Mutating a minibinder against an Imm10 family immunity protein

The target is an Imm10 family immunity protein from Actinomycetes, or possibly one domain of it.

Target sequence: MSEAAYGDGQDPRQDRRLEDDAMDTPHAYAPSTLRDVGEDDDGVYVIAVGETGDPESWQLALMECDEEAAEDPQEIALGCDTYCLVVDPGQATHYGGVLECEVAGTRLRLSLTSEAAAALALPADVSFGLSLTADQVALLKRGLARVLSSGRTNARPVLLQI

Starting binder, 77 residues: SFKDYLLYLRFRAFLNEPEKARPFVRVLYRKKGDDFREDLKEAIEKYTDDEEERKRLMEEREKEFEEIIEKEEKKKQ

This is the structural model for those sequences.
Amino acid sequence: MSEAAYGDGQDPRQDRRLEDDAMDTPHAYAPSTLRDVGEDDDGVYVIAVGETGDPESWQLALMECDEEAAEDPQEIALGCDTYCLVVDPGQATHYGGVLECEVAGTRLRLSLTSEAAAALALPADVSFGLSLTADQVALLKRGLARVLSSGRTNARPVLLQI
Amino acid sequence: SFKDYLLYLRFRAFLNEPEKARPFVRVLYRKKGDDFREDLKEAIEKYTDDEEERKRLMEEREKEFEEIIEKEEKKKQ
């Protein structure tokens, strides 16, 4: 007698959290592969990459420094006079913090200050495989060069190799 | 697809750290104009399910938005 497998319904909910939240260990996360890239230049230039093109997936956005922030003493005092990094999900935001950026072959590598890594919940040294077309890689390189060359000099990467 | 993401990203930065998000708000104001408040409301609804927090955020962020706009309008003179 074969049995239809309807009765497998253990309950949908998630009771399988083994090493659950009882562990008080912050978790940095980054996907291994980026599959989408886009730009927007509607006021302040942004280049963004993502695990997929879905807004709910993992994404990293890099925003060029806003010129008006570099002229406003209040915004300068808050450190807004440089490029800005945003990671989703979680909406982590940090101005500056890229120490090294390299695009080589089919990989993007970032090295971050410890402050940026903590704020963005990223490893301080992170490497992504690029599952992108040649045109997308060219866009990514152009966007990174533009964004990471903006803002106050001491926030720019010490190595930018693309 | 990424266009809506980038718009929402700016609103979330404003919700998370409003003092550091003034550059984001300037961009949104220049592009959205009068639609800013409706989009802010939508962003708040995506940010939290807590109705008390939604109300508090809407009130606080509208006030901060108005301060930023007043500064931008003075620049235009």

All structures and outcomes here are model predictions, and none has been checked by experiment.

The first design carries N16A. In the binder's first helix, N16 touches the target's Q91 and hydrogen-bonds to its backbone. The mutant is predicted to bind about as well as its parent, the starting sequence, which is kept. Alanine makes no lasting contact, so the asparagine's hydrogen bond seems to be worth little.

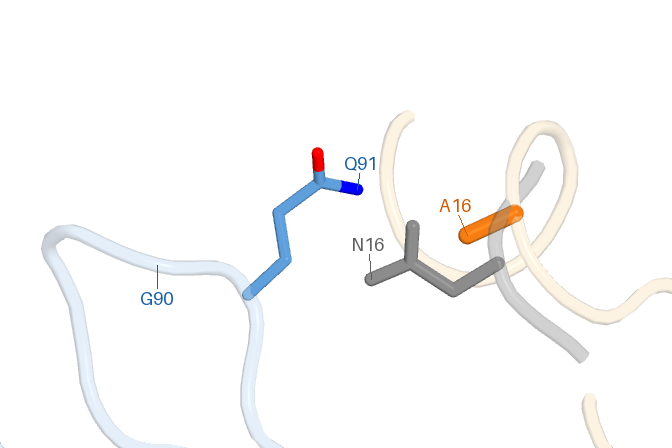
N16A beside the target's G90 and Q91, with the old side chain in gray, the new one in orange and target residues in blue. Throughout, dashed lines are the polar contacts of just the one model drawn; some don't hold up in repeat predictions, and the text doesn't count them.

Next comes R12T/K20Y/R26K. R12 rests against the target's Q91. In the second helix, K20 touches the target's C80 and makes a backbone hydrogen bond to its Y95, while R26 forms salt bridges with the target's D66, E68 and E75. This design is predicted to bind worse and is dropped. T12 still meets Q91, and Y20 lies against the target's L78 and Y95, but K26 bridges only to E75. Arginine's broad guanidinium group can engage several carboxylates at once, so its loss is a plausible cause, though the mutations cannot be separated.

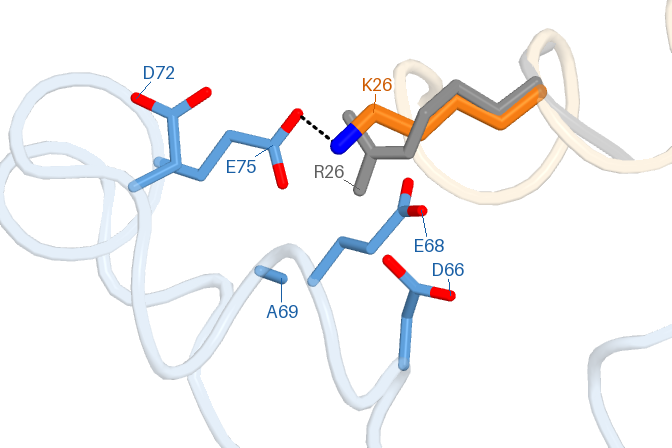
R26K with the target's D66, E68, A69, D72 and E75.

K20L changes only the lysine that lies by the target's C80 and Y95. It is predicted to bind better and becomes the parent. Leucine keeps the backbone hydrogen bond and settles against Y95. A nonpolar side chain may suit that aromatic neighbor, but the gain could also come from new contacts elsewhere, including a salt bridge from the binder's R30 to the target's D66.

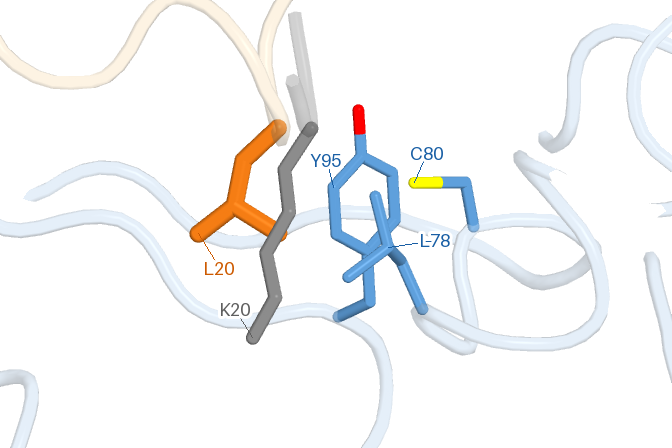
K20L with the target's L78, C80 and Y95.

L20V shortens the side chain now touching the target's Y95. Predicted binding is worse, and leucine stays. Valine retains the backbone bond but leans toward the target's L78 and C80, while the binder's L9 and R12 lose hydrogen bonds to the target's Q91. Its short, branched shape may seat the binder less well.

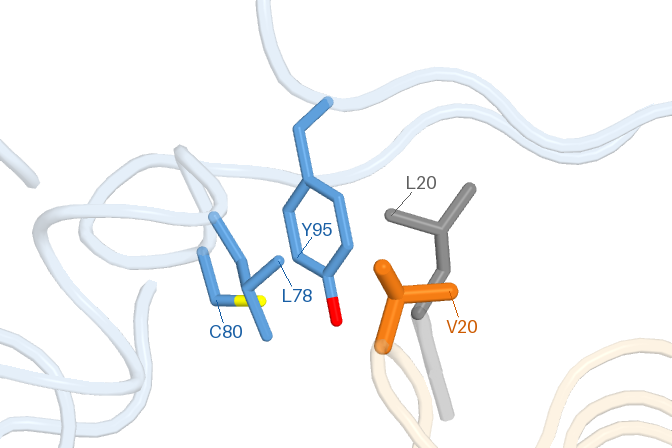
L20V with the target's L78, C80 and Y95.

F24P replaces a ring in the second helix that sits on the target's M63 and C84. The design is predicted to bind far worse and is discarded. The model finds no reliable placement for it. Proline removes a large hydrophobic surface and lacks the amide hydrogen a helix needs, and either could be responsible.

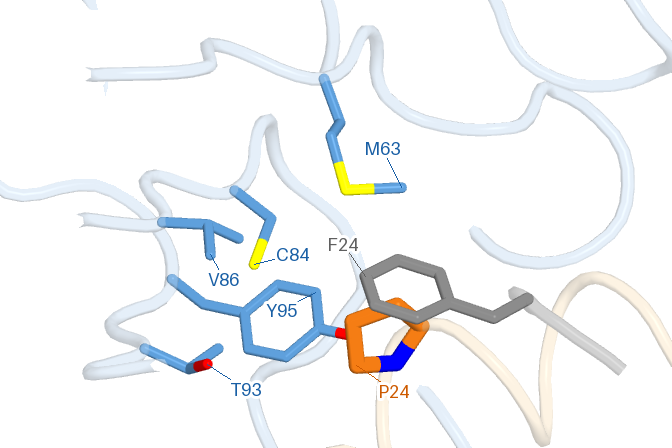
F24P with the target's M63, C84, V86, T93 and Y95.

F24K puts lysine in place of the same ring over the target's M63 and C84. It too is predicted to bind far worse, so F24 remains. The binder shifts, and K24 turns to the target's V44 and the backbone of its E64. Since lysine is comfortable in helices, the likely common cause is loss of the hydrophobic contact.

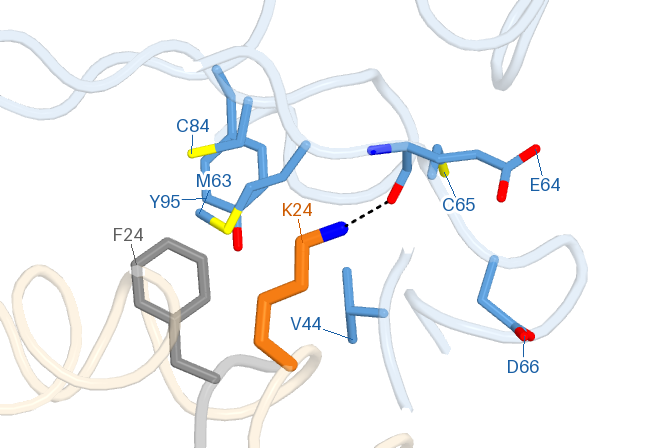
F24K with the target's V44, M63, E64, C65, D66, C84 and Y95.

In N16S/L20I/K75Y, the old residues touch the target's Q91, Y95 and E68, respectively, the last through a salt bridge from the binder's fourth helix. Predicted binding is essentially unchanged, and the parent is kept. S16 has no persistent partner, I20 contacts the target's C80 and Y95, and Y75 rests against E68. The salt bridge looks dispensable, although opposing effects could be canceling.

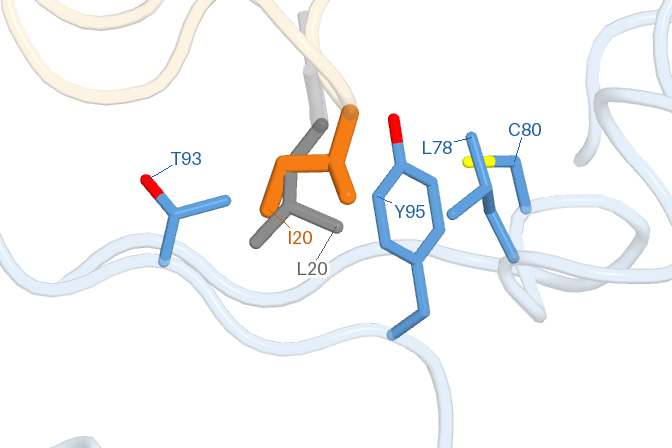
L20I with the target's L78, C80, T93 and Y95.

E51P alters a fourth-helix residue that makes no regular contact with the target. The design is predicted to bind about equally well and is not adopted. P51 is also away from the interface, which probably explains why even proline is tolerated.

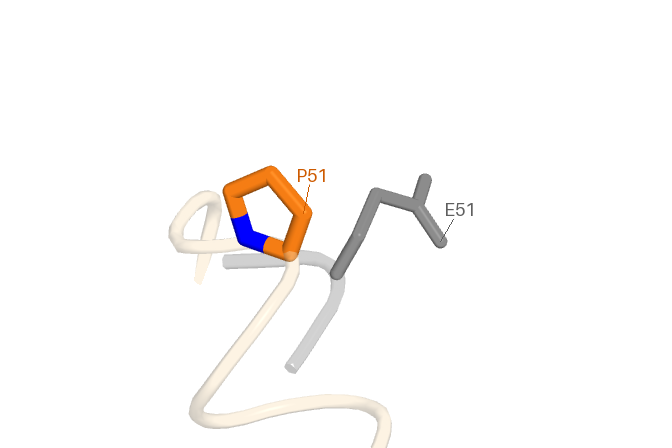
E51P, with no target residue near enough to be drawn.

L9E changes a first-helix leucine that touches the target's V86 and Q91 and makes a backbone hydrogen bond to the latter. The mutant is predicted to bind worse and is set aside. Glutamate ends up near the target's D88, the binder moves, and its R12 loses a salt bridge to that aspartate. Charge repulsion and lost hydrophobic contact probably both contribute.

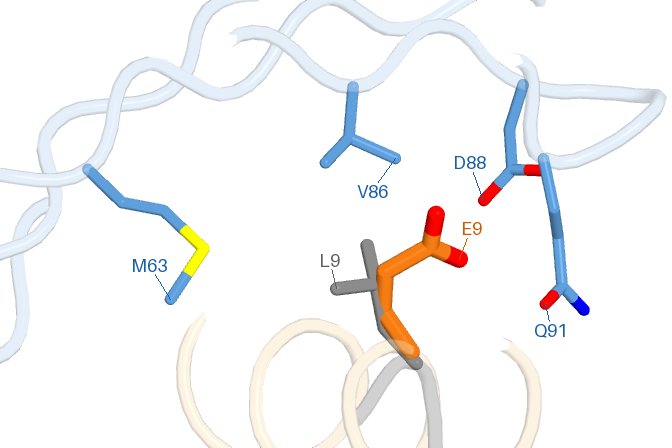
L9E with the target's M63, V86, D88 and Q91.

N16H introduces a ring where asparagine touches the target's Q91. This design is predicted to bind worse, leaving the parent in place. Histidine hydrogen-bonds to Q91, but the binder's L9 and R12 lose their own bonds to it. As alanine was tolerated, the extra bulk may be disturbing those neighbors.

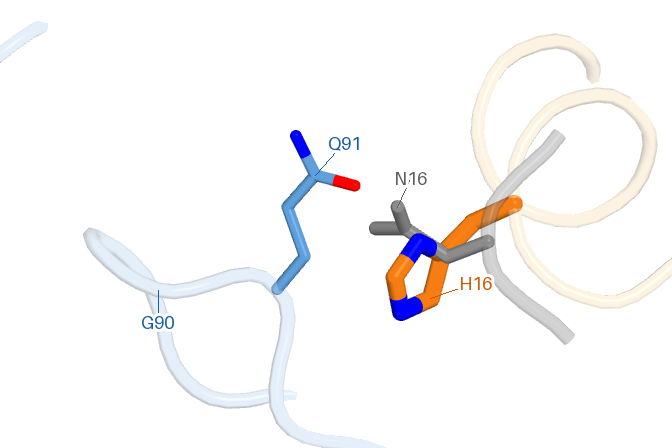
N16H with the target's G90 and Q91.

E17P falls in the loop between the binder's first two helices, where glutamate only grazes the target's T93. Predicted binding is far worse, and the design is abandoned. No dependable binding arrangement emerges. So faint a contact cannot explain this; proline may instead restrict a loop that positions both helices.

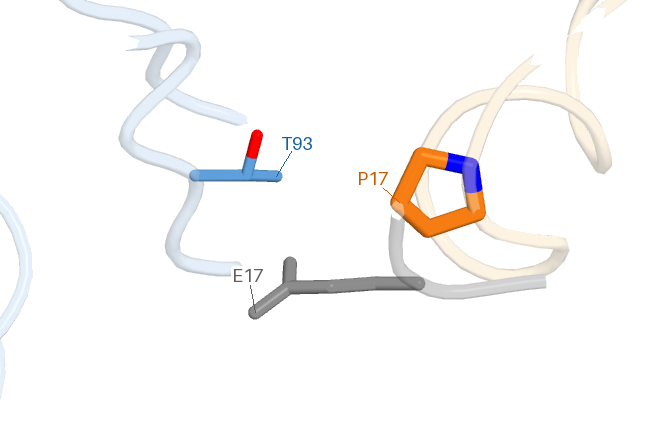
E17P with the target's T93.

The next design is F2W/N16A/L28I. F2, at the start of the first helix, lies over the target's G38, E39, D40 and A48. N16 touches the target's Q91, and L28 has no consistent partner. The combination is predicted to bind better, and all three mutations pass into the new parent. W2 spreads over the target's D36, V37, G38, A48, V49 and Q59 and hydrogen-bonds to D36, while A16 and I28 make no firm contacts. Small strand residues leave room for a broad ring, making tryptophan the likeliest contributor, but it is never tried alone.

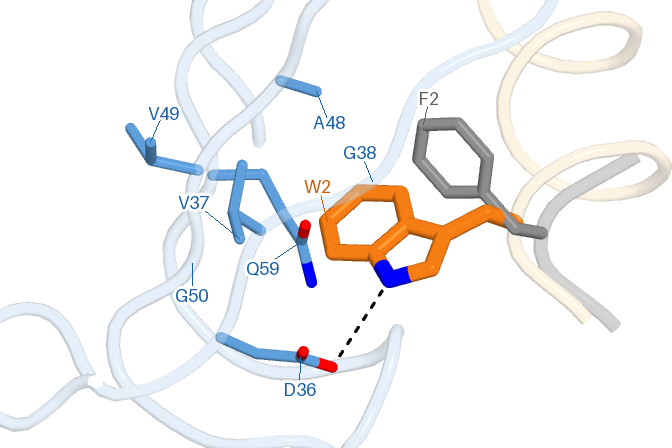
F2W with the target's D36, V37, G38, A48, V49, G50 and Q59.

P23M replaces a second-helix proline that fits against the target's D66 and E75. The mutant is predicted to bind far worse and is not kept. The model cannot place it with confidence. Methionine may be too long for the site, or proline may be needed to shape the early part of this helix.

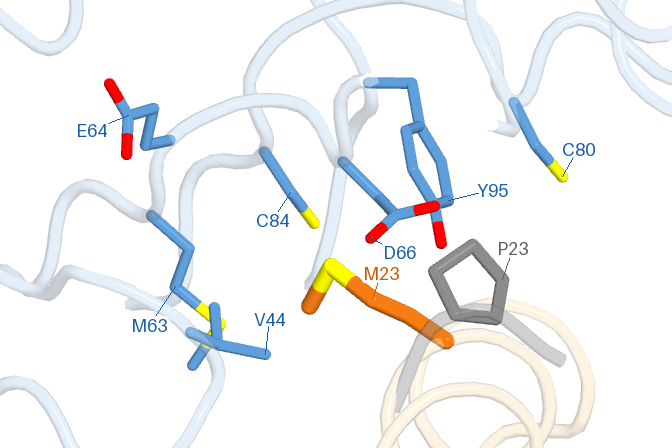
P23M with the target's V44, M63, E64, D66, C80, C84 and Y95.

L20K restores the original lysine where leucine now touches the target's L78 and makes a backbone bond to its Y95. There is no clear change in predicted binding, so L20 stays. Lysine keeps only the backbone bond. Leucine's earlier advantage thus seems to depend on the rest of the binder.

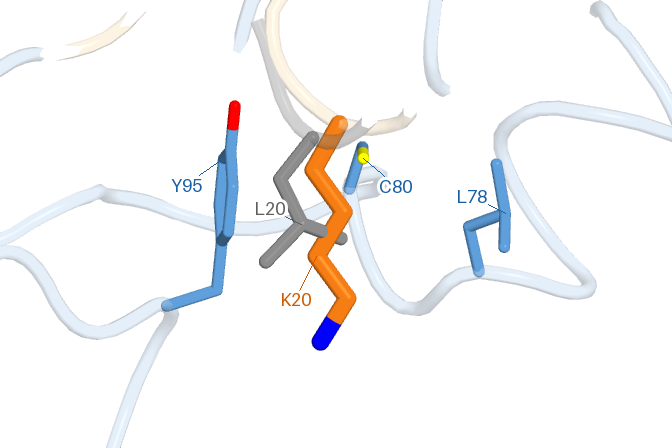
L20K with the target's L78, C80 and Y95.

A13L enlarges a first-helix residue that just brushes the target's T93. It is predicted to bind much like the parent, which is retained. Leucine makes fuller contact with T93, but the binder's Y5 and L9 lose touch with the target's D88. Gains and losses may simply balance.

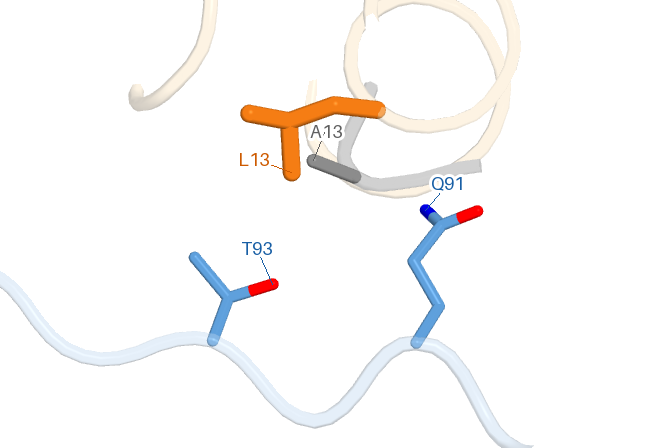
A13L with the target's Q91 and T93.

P23R returns to the proline beside the target's D66 and E75. The design is predicted to bind far worse, and proline is kept. Arginine pairs with neither acid, reaching instead to the target's V44 and the backbone of its C80 and T82. The binder's R26 also loses its bridge to the target's E68. As with methionine, a long side chain seems a poor substitute for the compact, rigid ring.

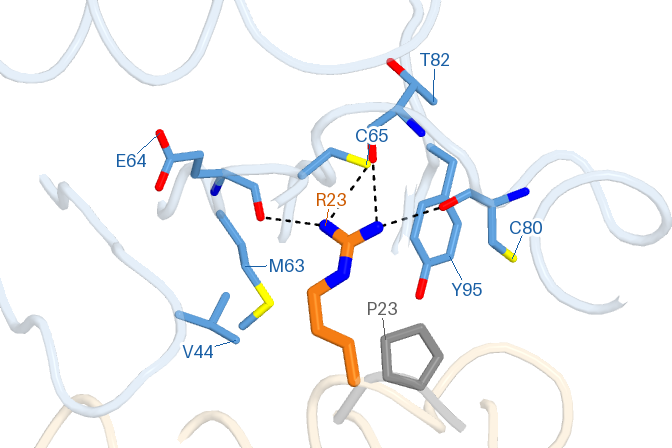
P23R with the target's V44, M63, E64, C65, C80, T82 and Y95.

Y5R changes a first-helix tyrosine that touches the target's Q59 and hydrogen-bonds to its D88. This design is predicted to bind better and takes over as parent. Arginine reaches into a target loop, hydrogen-bonding to the backbone of T52, D54 and S57 as well as to the side chains of S57 and Q59, and resting against P55. Its long reach and multiple donors probably suit the loop's carbonyl oxygens, more than repaying the lost bond to D88.

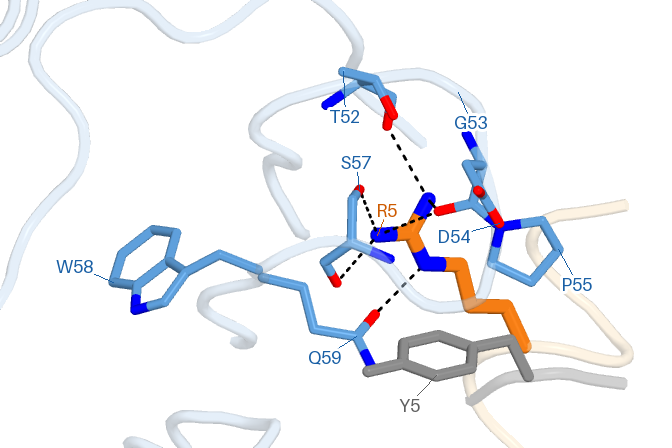
Y5R with the target's T52, G53, D54, P55, S57, W58 and Q59.

In W2R/R5Y/E17Q, the mutated residues are the tryptophan covering the target's strands around G38, the arginine in its T52 to S57 loop, and a glutamate now hydrogen-bonded to its T93 backbone. The design is predicted to bind worse and is dropped. R2 forms a salt bridge with the target's D36 but covers less surface, Y5 trades the loop's hydrogen bonds for the target's D88, and Q17 keeps the bond to T93. Undoing Y5R probably accounts for some of the loss, while the other mutations' shares are unknown.

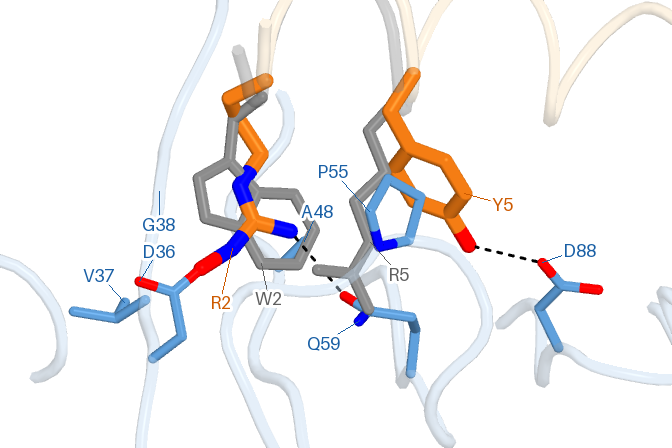
W2R and R5Y with the target's D36, V37, G38, A48, P55, Q59 and D88.

A16Q/R26Y/V27Y alters an alanine that skims the target's Q91, the arginine bridging its D66, E68 and E75, and a valine touching its V44. Predicted binding is worse, and the parent stands. Q16 contacts Q91, Y26 merely hydrogen-bonds to E75, and Y27 leaves V44 for a hydrogen bond to the target's D40. The lost salt bridges are again a plausible cause, though no mutation is isolated.

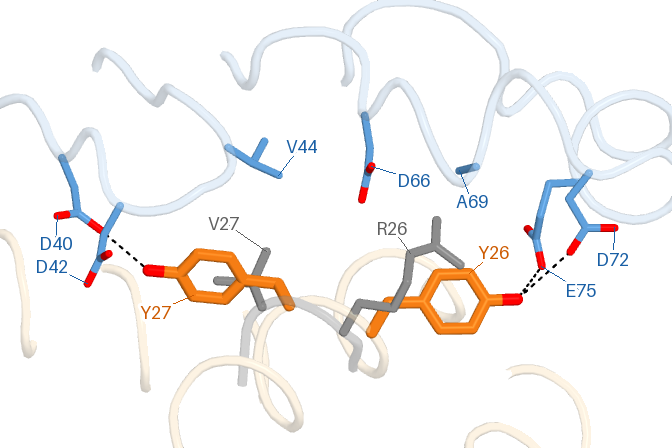
R26Y and V27Y with the target's D40, D42, V44, D66, A69, D72 and E75.

The best design overall carries F2W/Y5R/N16A/K20L/L28I. It has a confidently modelled interface and is predicted to bind far better than the starting binder.

Final sequence: SWKDRLLYLRFRAFLAEPELARPFVRVIYRKKGDDFREDLKEAIEKYTDDEEERKRLMEEREKEFEEIIEKEEKKKQ

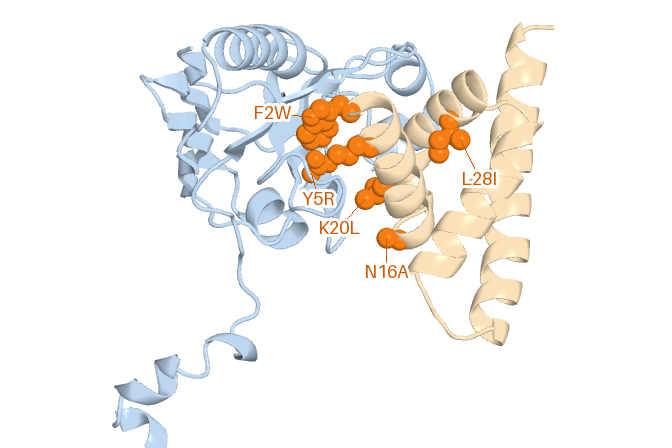
The final complex, with the target in pale blue, the binder in pale orange and the side chains that differ from the start as orange spheres.

For this target, the predictions favor hydrophobic contacts bordered by positive charges, presented on the binder's first two helices. Binder position 24 needs a large nonpolar group such as phenylalanine over the target's M63 and C84, and position 9 favors leucine by the target's V86. Position 23 favors proline, and position 5 an arginine reaching the target's T52 to S57 loop. Tryptophan at position 2, over the target's strands, and arginine at 26, facing its D66, E68 and E75, also appear favored, though that evidence comes from combined mutations. Position 20 keeps its backbone bond to the target's Y95 with various side chains, and leucine helps in some contexts.

The predictions argue against proline at binder positions 17 and 24, lysine at 24, long side chains at 23, valine at 20, histidine at 16, and a negative charge at 9 beside the target's D88.